A protein surface that mixes oily side chains with charged ones poses an awkward chemical problem. A binder has to cover the hydrophobic groups without stranding the neighboring charges away from water or a partner. The site considered here, on a tetratricopeptide repeat family protein from Piscirickettsia salmonis, is such a surface, with valine, alanine, leucine and isoleucine lying among lysine, arginine and glutamate.

The target sequence is: MPKKIFVFDIDETLLTCPAFHDGLSIINDVPREVSHFCVYGESYEPSYTINREKIAVLMQAILSNNDEIAFVTAGNCSKQEIQFFCGVEYGINLPEDFCFYNKAQYKVYNLREIAAKYNAQYEDVILIDNCKCHTQSASRSGFSAIRADTNNIPLNNDPYDVSST

The starting minibinder, 78 residues long, is: MAGRLDIEKLRKFAFEFIDQRFEEILEFIERMYKSGRISEEEYERLKEEAKQDKEKSKKEILKLLPQIEEFFERRNRR

Structure prediction before any mutation:
Amino acid sequence: MPKKIFVFDIDETLLTCPAFHDGLSIINDVPREVSHFCVYGESYEPSYTINREKIAVLMQAILSNNDEIAFVTAGNCSKQEIQFFCGVEYGINLPEDFCFYNKAQYKVYNLREIAAKYNAQYEDVILIDNCKCHTQSASRSGFSAIRADTNNIPLNNDPYDVSST
Amino acid sequence: MAGRLDIEKLRKFAFEFIDQRFEEILEFIERMYKSGRISEEEYERLKEEAKQDKEKSKKEILKLLPQIEEFFERRNRR
Repeated sequence: MPKKIFVFDIDETLLTCPAFHDGLSIINDVPREVSHFCVYGESYEPSYTINREKIAVLMQAILSNNDEIAFVTAGNCSKQEIQFFCGVEYGINLPEDFCFYNKAQYKVYNLREIAAKYNAQYEDVILIDNCKCHTQSASRSGFSAIRADTNNIPLNNDPYDVSST
Repeated sequence: MAGRLDIEKLRKFAFEFIDQRFEEILEFIERMYKSGRISEEEYERLKEEAKQDKEKSKKEILKLLPQIEEFFERRNRR
């Protein structure tokens, strides 16, 4: 059974800045003071975790199925920051050697490196990202892609990508 | 069977996670009230909103779990 590698974007996929998402309630985003260290470092504007429970359950399922979690972000978040963030926000302890790329300019290159590391078929490298351009370029390059948004991670749509084979 | 997700374990994890997060939110609301940052009216309202959010989160998880199961079953069969 081939190992799958789930590659998460960070900004606007796992967390968001309030300046972009008017109407986030204090209940949906509290407590999140710790999470702003993972994304914006010492920023005075807090970051808010989005899809928190859904992502926590998905990450637990990934690990329970003996699959891998990785990250590719265009942003400046550090590997240690996202590791801490996942522990606090999701109760997920990432292994120390998880694949992590920040400041990514062309995520397809990072996805190819991840596939090579795990000797994985491209379709078993699954990008989860809110950005249409990133998910489309990943799909055109042979990777699996799930386009997330602030309210949903559409796993229903992903079965159609698998079933087209 | 080998290679199948244990959906009941995932549900238990998710509900424990949601319950723990709810307790953390209540503790935060309590600190805001005792420090004078919110009124008694806001304190009661925020506690009720947290309770409703907890129940909503559990309902959302129950809808998500079959989708997770189907996703992994399809991919494990390839």

All structures and binding outcomes here come from computation, with no experiment behind them. In the starting model, the binder lays two helices against the target helix that carries Arg52 through Asn65, and the end of its second helix reaches strand residues beside it. Each design below makes one or two replacements in the parent sequence, meaning the best one so far.

What is the expected change in affinity when Ile68 to Tyr is combined with Phe72 to Arg? Both sit in the binder's second helix, where Ile68 touches the target's Val57 and Leu155, and Phe72 nestles among its Lys4, Phe6, Ala61, Ile62 and Asn65. A large decrease is predicted. The model finds no reliable way to seat this binder. Arginine would bring a positive charge into largely oily surroundings beside a lysine, and tyrosine adds bulk and a hydroxyl. Either could be responsible, and neither is kept.

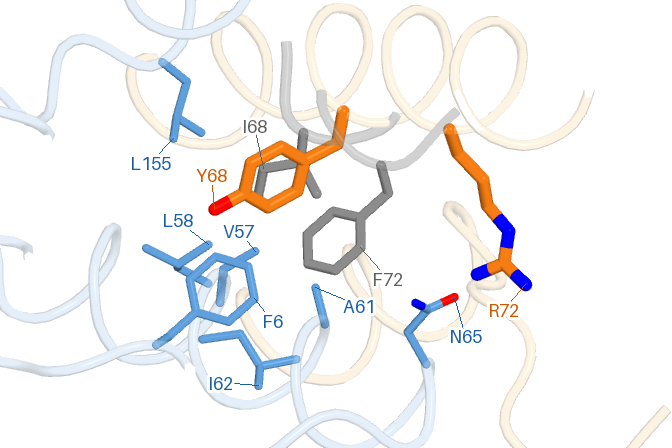
Ile68 to Tyr and Phe72 to Arg are laid onto the parent's pose near target Phe6, Val57, Ala61, Ile62 and Leu155, with old side chains gray, new ones orange and target residues blue. In every panel, a dashed line is a polar contact in that particular model; a bond that most other predictions lack is treated as absent in the text.

True or false: Leu5 to Phe, in the binder's opening loop where leucine touches the target's Ala61, makes a weaker binder? False; predicted binding barely shifts. The ring rests on the same alanine, while minor contacts come and go elsewhere. The extra bulk probably finds little more to cover, and the parent sequence stands.

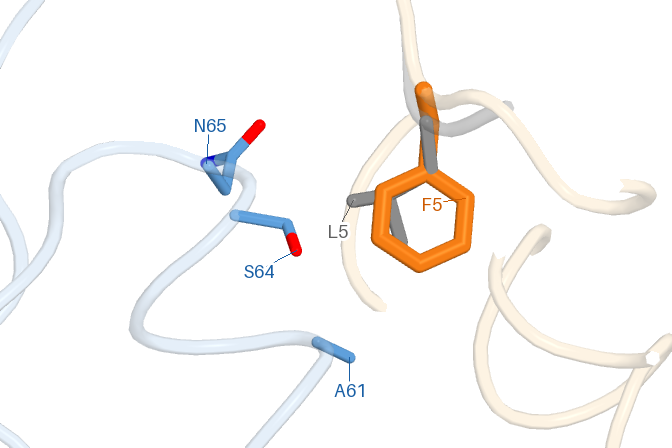
Leu5 to Phe is shown with target Ala61, Ser64 and Asn65.

Does pairing Leu10 to Phe with Phe17 to Ala weaken or strengthen binding? In the binder's first helix, Leu10 lies against the target's Gln60 and Ala61, while Phe17 spreads over Arg52, Glu53, Ala56, Glu89 and Tyr90. The pair greatly weakens predicted binding and is dropped. No trustworthy bound arrangement emerges. Alanine may leave a hollow at position 17, or the ring may crowd position 10, but this design cannot separate the two.

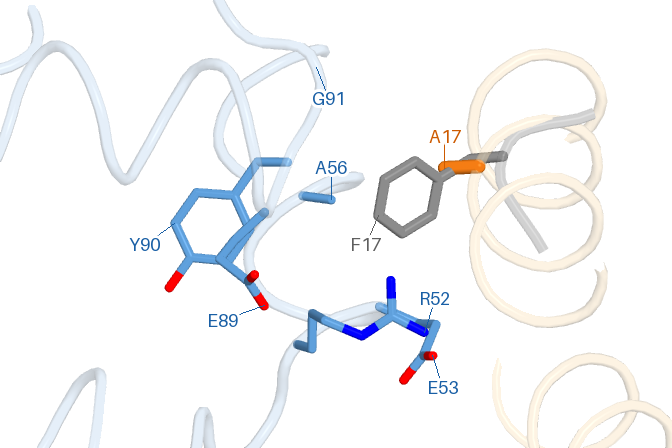
Phe17 to Ala is laid onto the parent's pose beside target Arg52, Glu53, Ala56, Glu89 and Tyr90.

What should happen to affinity with Ile25 to Ser, farther along the first helix, where the binder's isoleucine meets the target's Ile27? The computed affinity falls sharply, so the parent sequence stays. The binder's placement becomes uncertain. A small polar serine would give up an oily contact, which this particular sequence may rely on to settle into position.

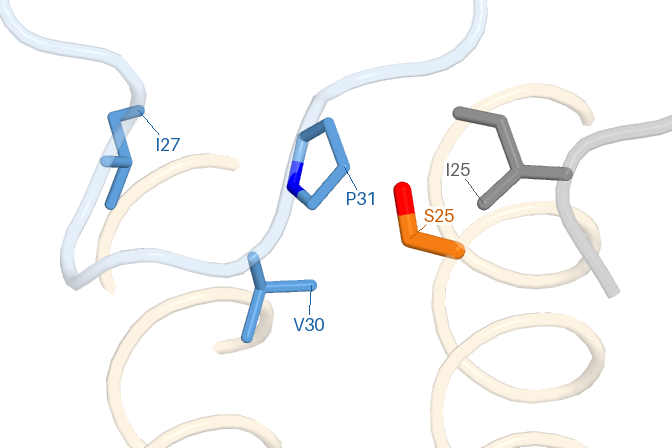
Ile25 to Ser is shown with target Ile27, Val30 and Pro31.

Is it true that Phe13 to Leu, made together with Ile25 to Ser, gives a weaker binder? Phe13, also in the first helix, covers the target's Ala56, Val57 and Gln60, and Ile25 again starts against Ile27. It is false: the binder is predicted to be stronger, and both replacements enter the parent sequence.

The binder shifts on the target. Leu13 touches only Gln60, Ser25 has no lasting partner, and the binder's Leu10 trades the target's Ala61 for Val57. The binder's Arg21 also escapes the nearby positive charge of the target's Arg32. Since Ser25 alone fares so poorly, Leu13 makes the difference between these two designs, perhaps by allowing a seating that no longer needs Ile25. Whether serine itself helps in that seating is unknown.

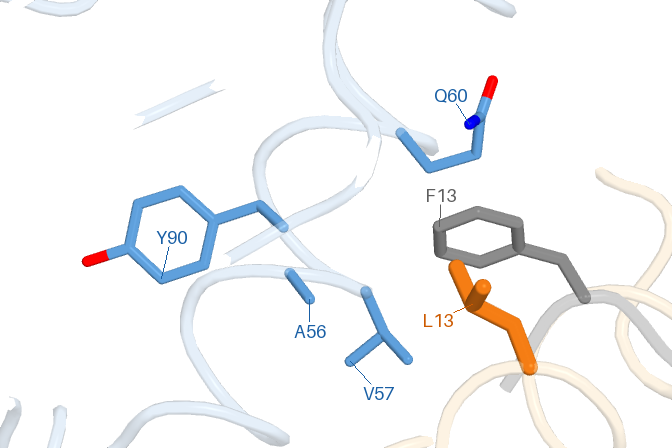
Phe13 to Leu is shown with target Ala56, Val57, Gln60 and Tyr90.

Does Gln67 to Ser strengthen or weaken binding, given that this glutamine in the binder's second helix leans on Asn156 in a target loop? It weakens modelled binding severely and is not kept. Serine makes no consistent contact, and the binder moves. Its Phe17 leaves the target's Arg52 and Ala56 for Glu89 and Gly91, and its Ile18 loses Glu53. A side chain long enough to reach the loop may help hold the whole binder in register.

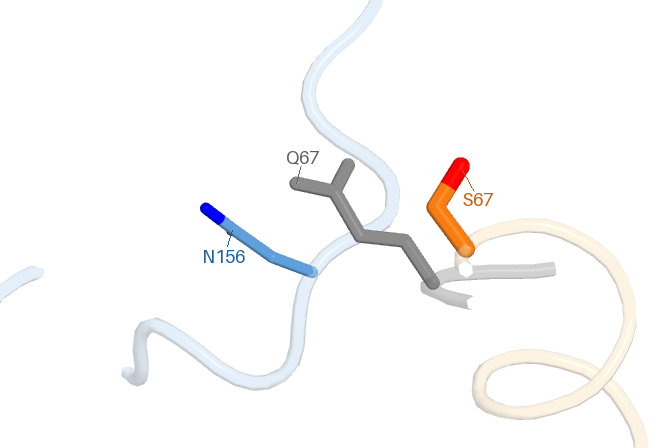
Gln67 to Ser is shown with target Asn156.

What affinity change would you expect from Ile61 to Leu, at a second-helix position that rests on the target's Glu53 and Lys54? The prediction is a large decrease, leaving the parent sequence unchanged. Leucine touches the target's Val57 instead, and the binder's Phe17 and Ile18 slip just as they do with Ser67. Leucine has the same atoms as isoleucine but branches farther from the backbone, which may be enough to push the binder out of place.

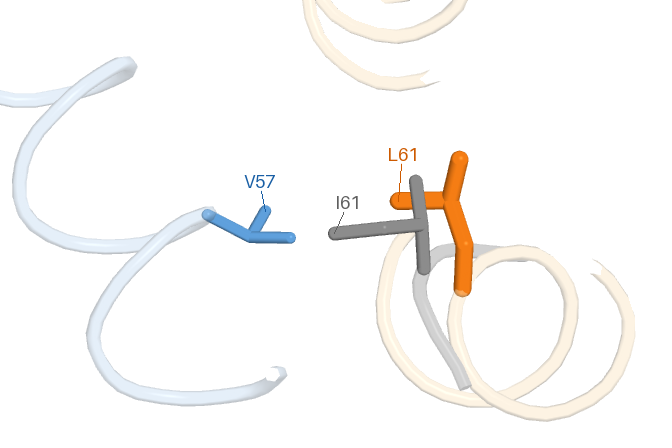
Ile61 to Leu is shown near target Val57, with the old binder laid onto the new pose.

True or false: binding suffers with Leu64 to Phe, one turn along the same helix, where leucine touches only the target's Lys54? False; the model predicts a stronger binder, and Phe64 is carried forward. The ring keeps Lys54 and also reaches Val57, Ile153 and Leu155, although the binder's Glu60 no longer rests against Lys54. The likely gain is that one broad side chain now covers hydrophobic surface on both the target's helix and its adjacent loop.

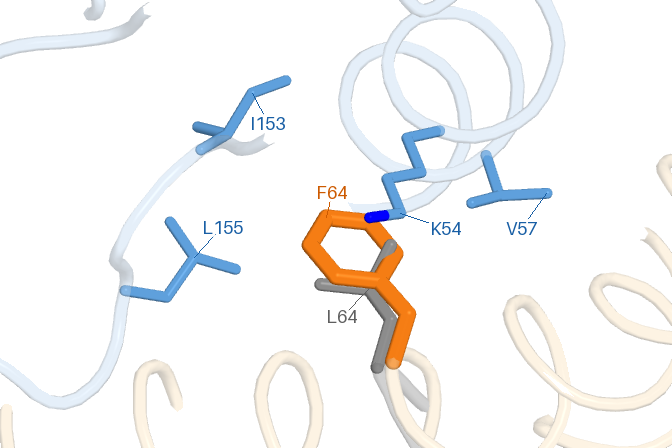
Leu64 to Phe is shown with target Lys54, Val57, Ile153 and Leu155.

Does Phe17 to Leu weaken or strengthen binding? In the current parent sequence, this first-helix ring contacts the target's Arg52, Ala56, Glu89 and Tyr90. The replacement strengthens predicted binding and is kept. Leu17 touches only Arg52, but the binder's Leu13 now reaches the target's Ala56 and Val57. A smaller side chain seems to let the neighboring turn settle more snugly, so a residue can lose contacts while the interface as a whole benefits.

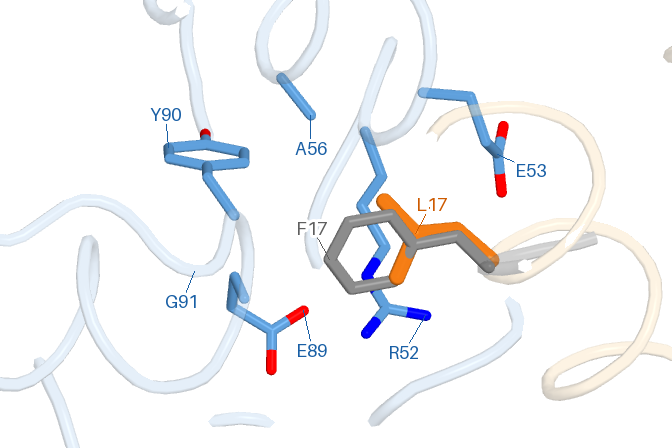
Phe17 to Leu is shown with target Arg52, Glu53, Ala56, Glu89 and Tyr90.

How is affinity expected to respond to Lys59 to Glu, a charge reversal at a second-helix position with no regular target contact? There is no predicted change to speak of, and Lys59 stays. Glutamate finds no partner on the target either, so the position is presumably too remote for its charge to matter much.

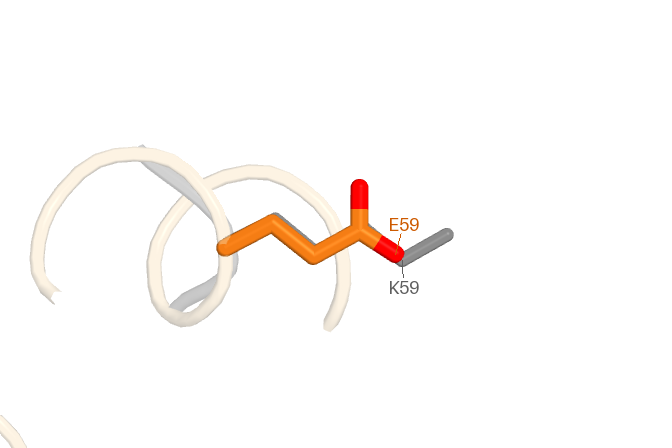
Lys59 to Glu is shown with no target residue close enough to draw.

Is it true that Ile61 to Met, where the binder's isoleucine still lies on the target's Glu53 and Lys54, makes a weaker binder? No, computed binding hardly moves, and isoleucine is retained. Methionine keeps both contacts and adds Val57, while the binder's Leu17 picks up Glu53. Its flexible, unbranched chain may adapt where leucine cannot, though the parent sequence has also changed since leucine was tried.

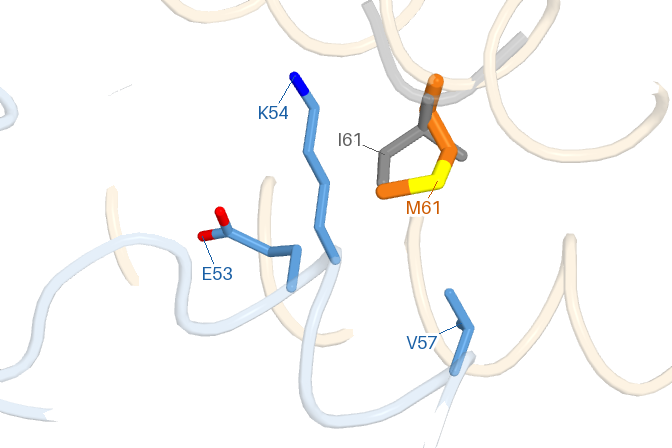
Ile61 to Met is shown with target Glu53, Lys54 and Val57.

Is binding weakened or strengthened by Gly3 to His, in the binder's opening loop, where glycine has no lasting contact with the target? Neither; it holds steady in the prediction, and the replacement is left behind. Histidine also fails to engage the target, probably because this end of the chain lies outside the interface.

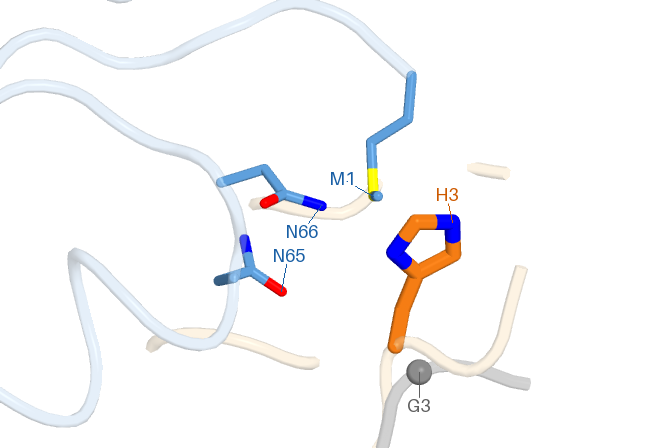
Gly3 to His is shown with target Met1, Asn65 and Asn66.

What is the expected effect on affinity of Glu49 to Lys together with Phe64 to Ala? Both are in the second helix, where Glu49 has no settled target contact and Phe64 spans the target's Lys54, Val57, Ile153 and Leu155. A decrease is predicted, and the parent sequence stands. Neither new residue holds on to the target, and the binder's Leu13 loses Val57. Removing the ring is the likelier cause, given its earlier benefit, but a contribution from the charge reversal cannot be excluded.

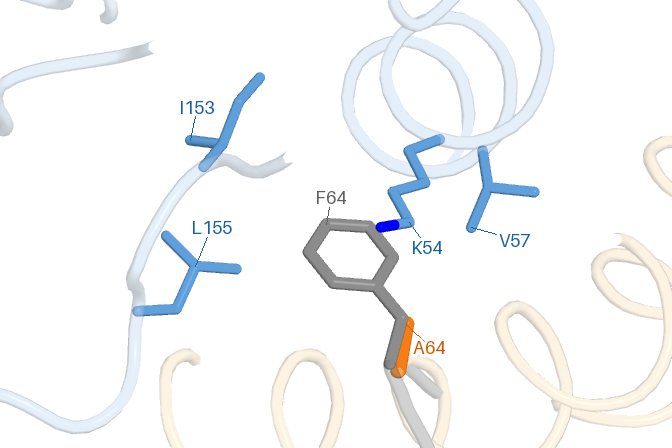
Phe64 to Ala is shown with target Lys54, Val57, Ile153 and Leu155.

True or false: Gln67 to Glu, which puts a charge on the binder residue lying against the target's Asn156, weakens binding? False; modelled binding is about the same, and glutamine stays. Glu67 engages Asn156 through a backbone hydrogen bond, while the binder's Leu13 loses the target's Ala56. Set beside the serine result, this suggests that length and continued contact with the loop matter more here than neutrality.

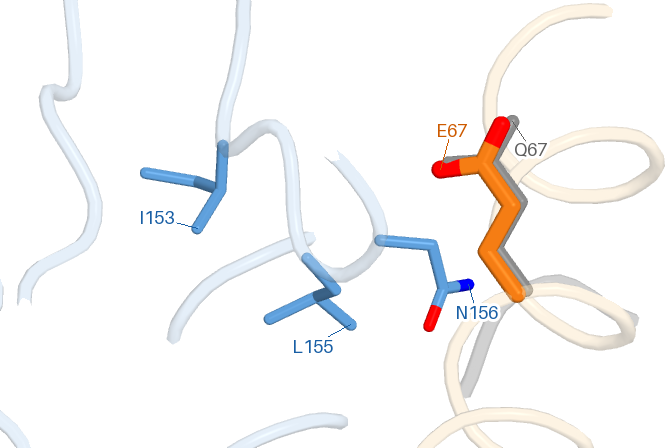
Gln67 to Glu is shown with target Ile153, Leu155 and Asn156.

Does Ala50 to Glu combined with Leu65 to Met weaken or strengthen binding? In the binder's second helix, Ala50 now has no persistent target contact, while Leu65 touches the target's Val57. Predicted binding weakens greatly, and neither replacement is kept. The model cannot place the binder with any certainty, so no new contacts explain the loss. Glutamate might sit poorly near the target's oily Ile26 and Ile27, or methionine might disturb the fit around Val57.

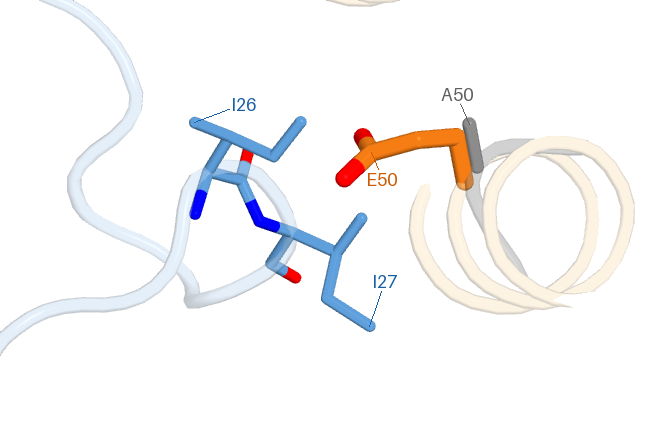
Ala50 to Glu is laid onto the parent's pose near target Ile26 and Ile27.

The best design overall therefore carries Phe13 to Leu, Phe17 to Leu, Ile25 to Ser and Leu64 to Phe. It is predicted to bind far better than the starting binder, and its interface is modelled with confidence.

Its sequence is: MAGRLDIEKLRKLAFELIDQRFEESLEFIERMYKSGRISEEEYERLKEEAKQDKEKSKKEILKFLPQIEEFFERRNRR

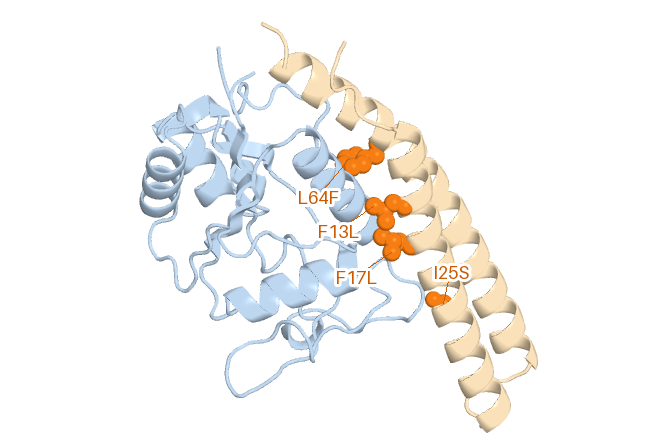
The whole final complex is shown with the target pale blue, the binder pale orange and the side chains that differ from the start as orange spheres.

What, then, does this target want from a binder? The predictions favor a hydrophobic face centered on the target's Val57, which the binder surrounds with Leu10, Leu13, Phe64, Leu65 and Ile68. An aromatic ring suits position 64, where it reaches the target's Ile153 and Leu155. The binder's Phe71 and Phe72 extend that face over the target's Phe6 and its neighbors. At positions 13 and 17, leucine is favored over phenylalanine, at least alongside Ser25. Position 61 accepts isoleucine or methionine, and position 67 accepts glutamine or glutamate against the target's Asn156.

Around this core, the best model pairs polar groups, though these pairs are not tested individually. The binder's Arg21 and Glu24 form salt bridges with the target's Glu53 and Arg32, respectively. Hydrogen bonds run from its Gln20 to the target's Arg52, from Arg75 to Ser144 and the backbone of Glu123, and from Asn76 to Lys4 and Asn65.

The predictions disfavor leucine at binder position 61, serine at 67, and serine at 25 while Phe13 remains. They also disfavor Tyr68 with Arg72, Phe10 with Ala17, Lys49 with Ala64, and Glu50 with Met65, although the blame within each pair is unresolved. The replacements tried at positions 3, 5 and 59 make little difference. Above all, the predictions favor oily side chains sized and shaped to fit the center of the site, with charged and polar ones kept at its rim.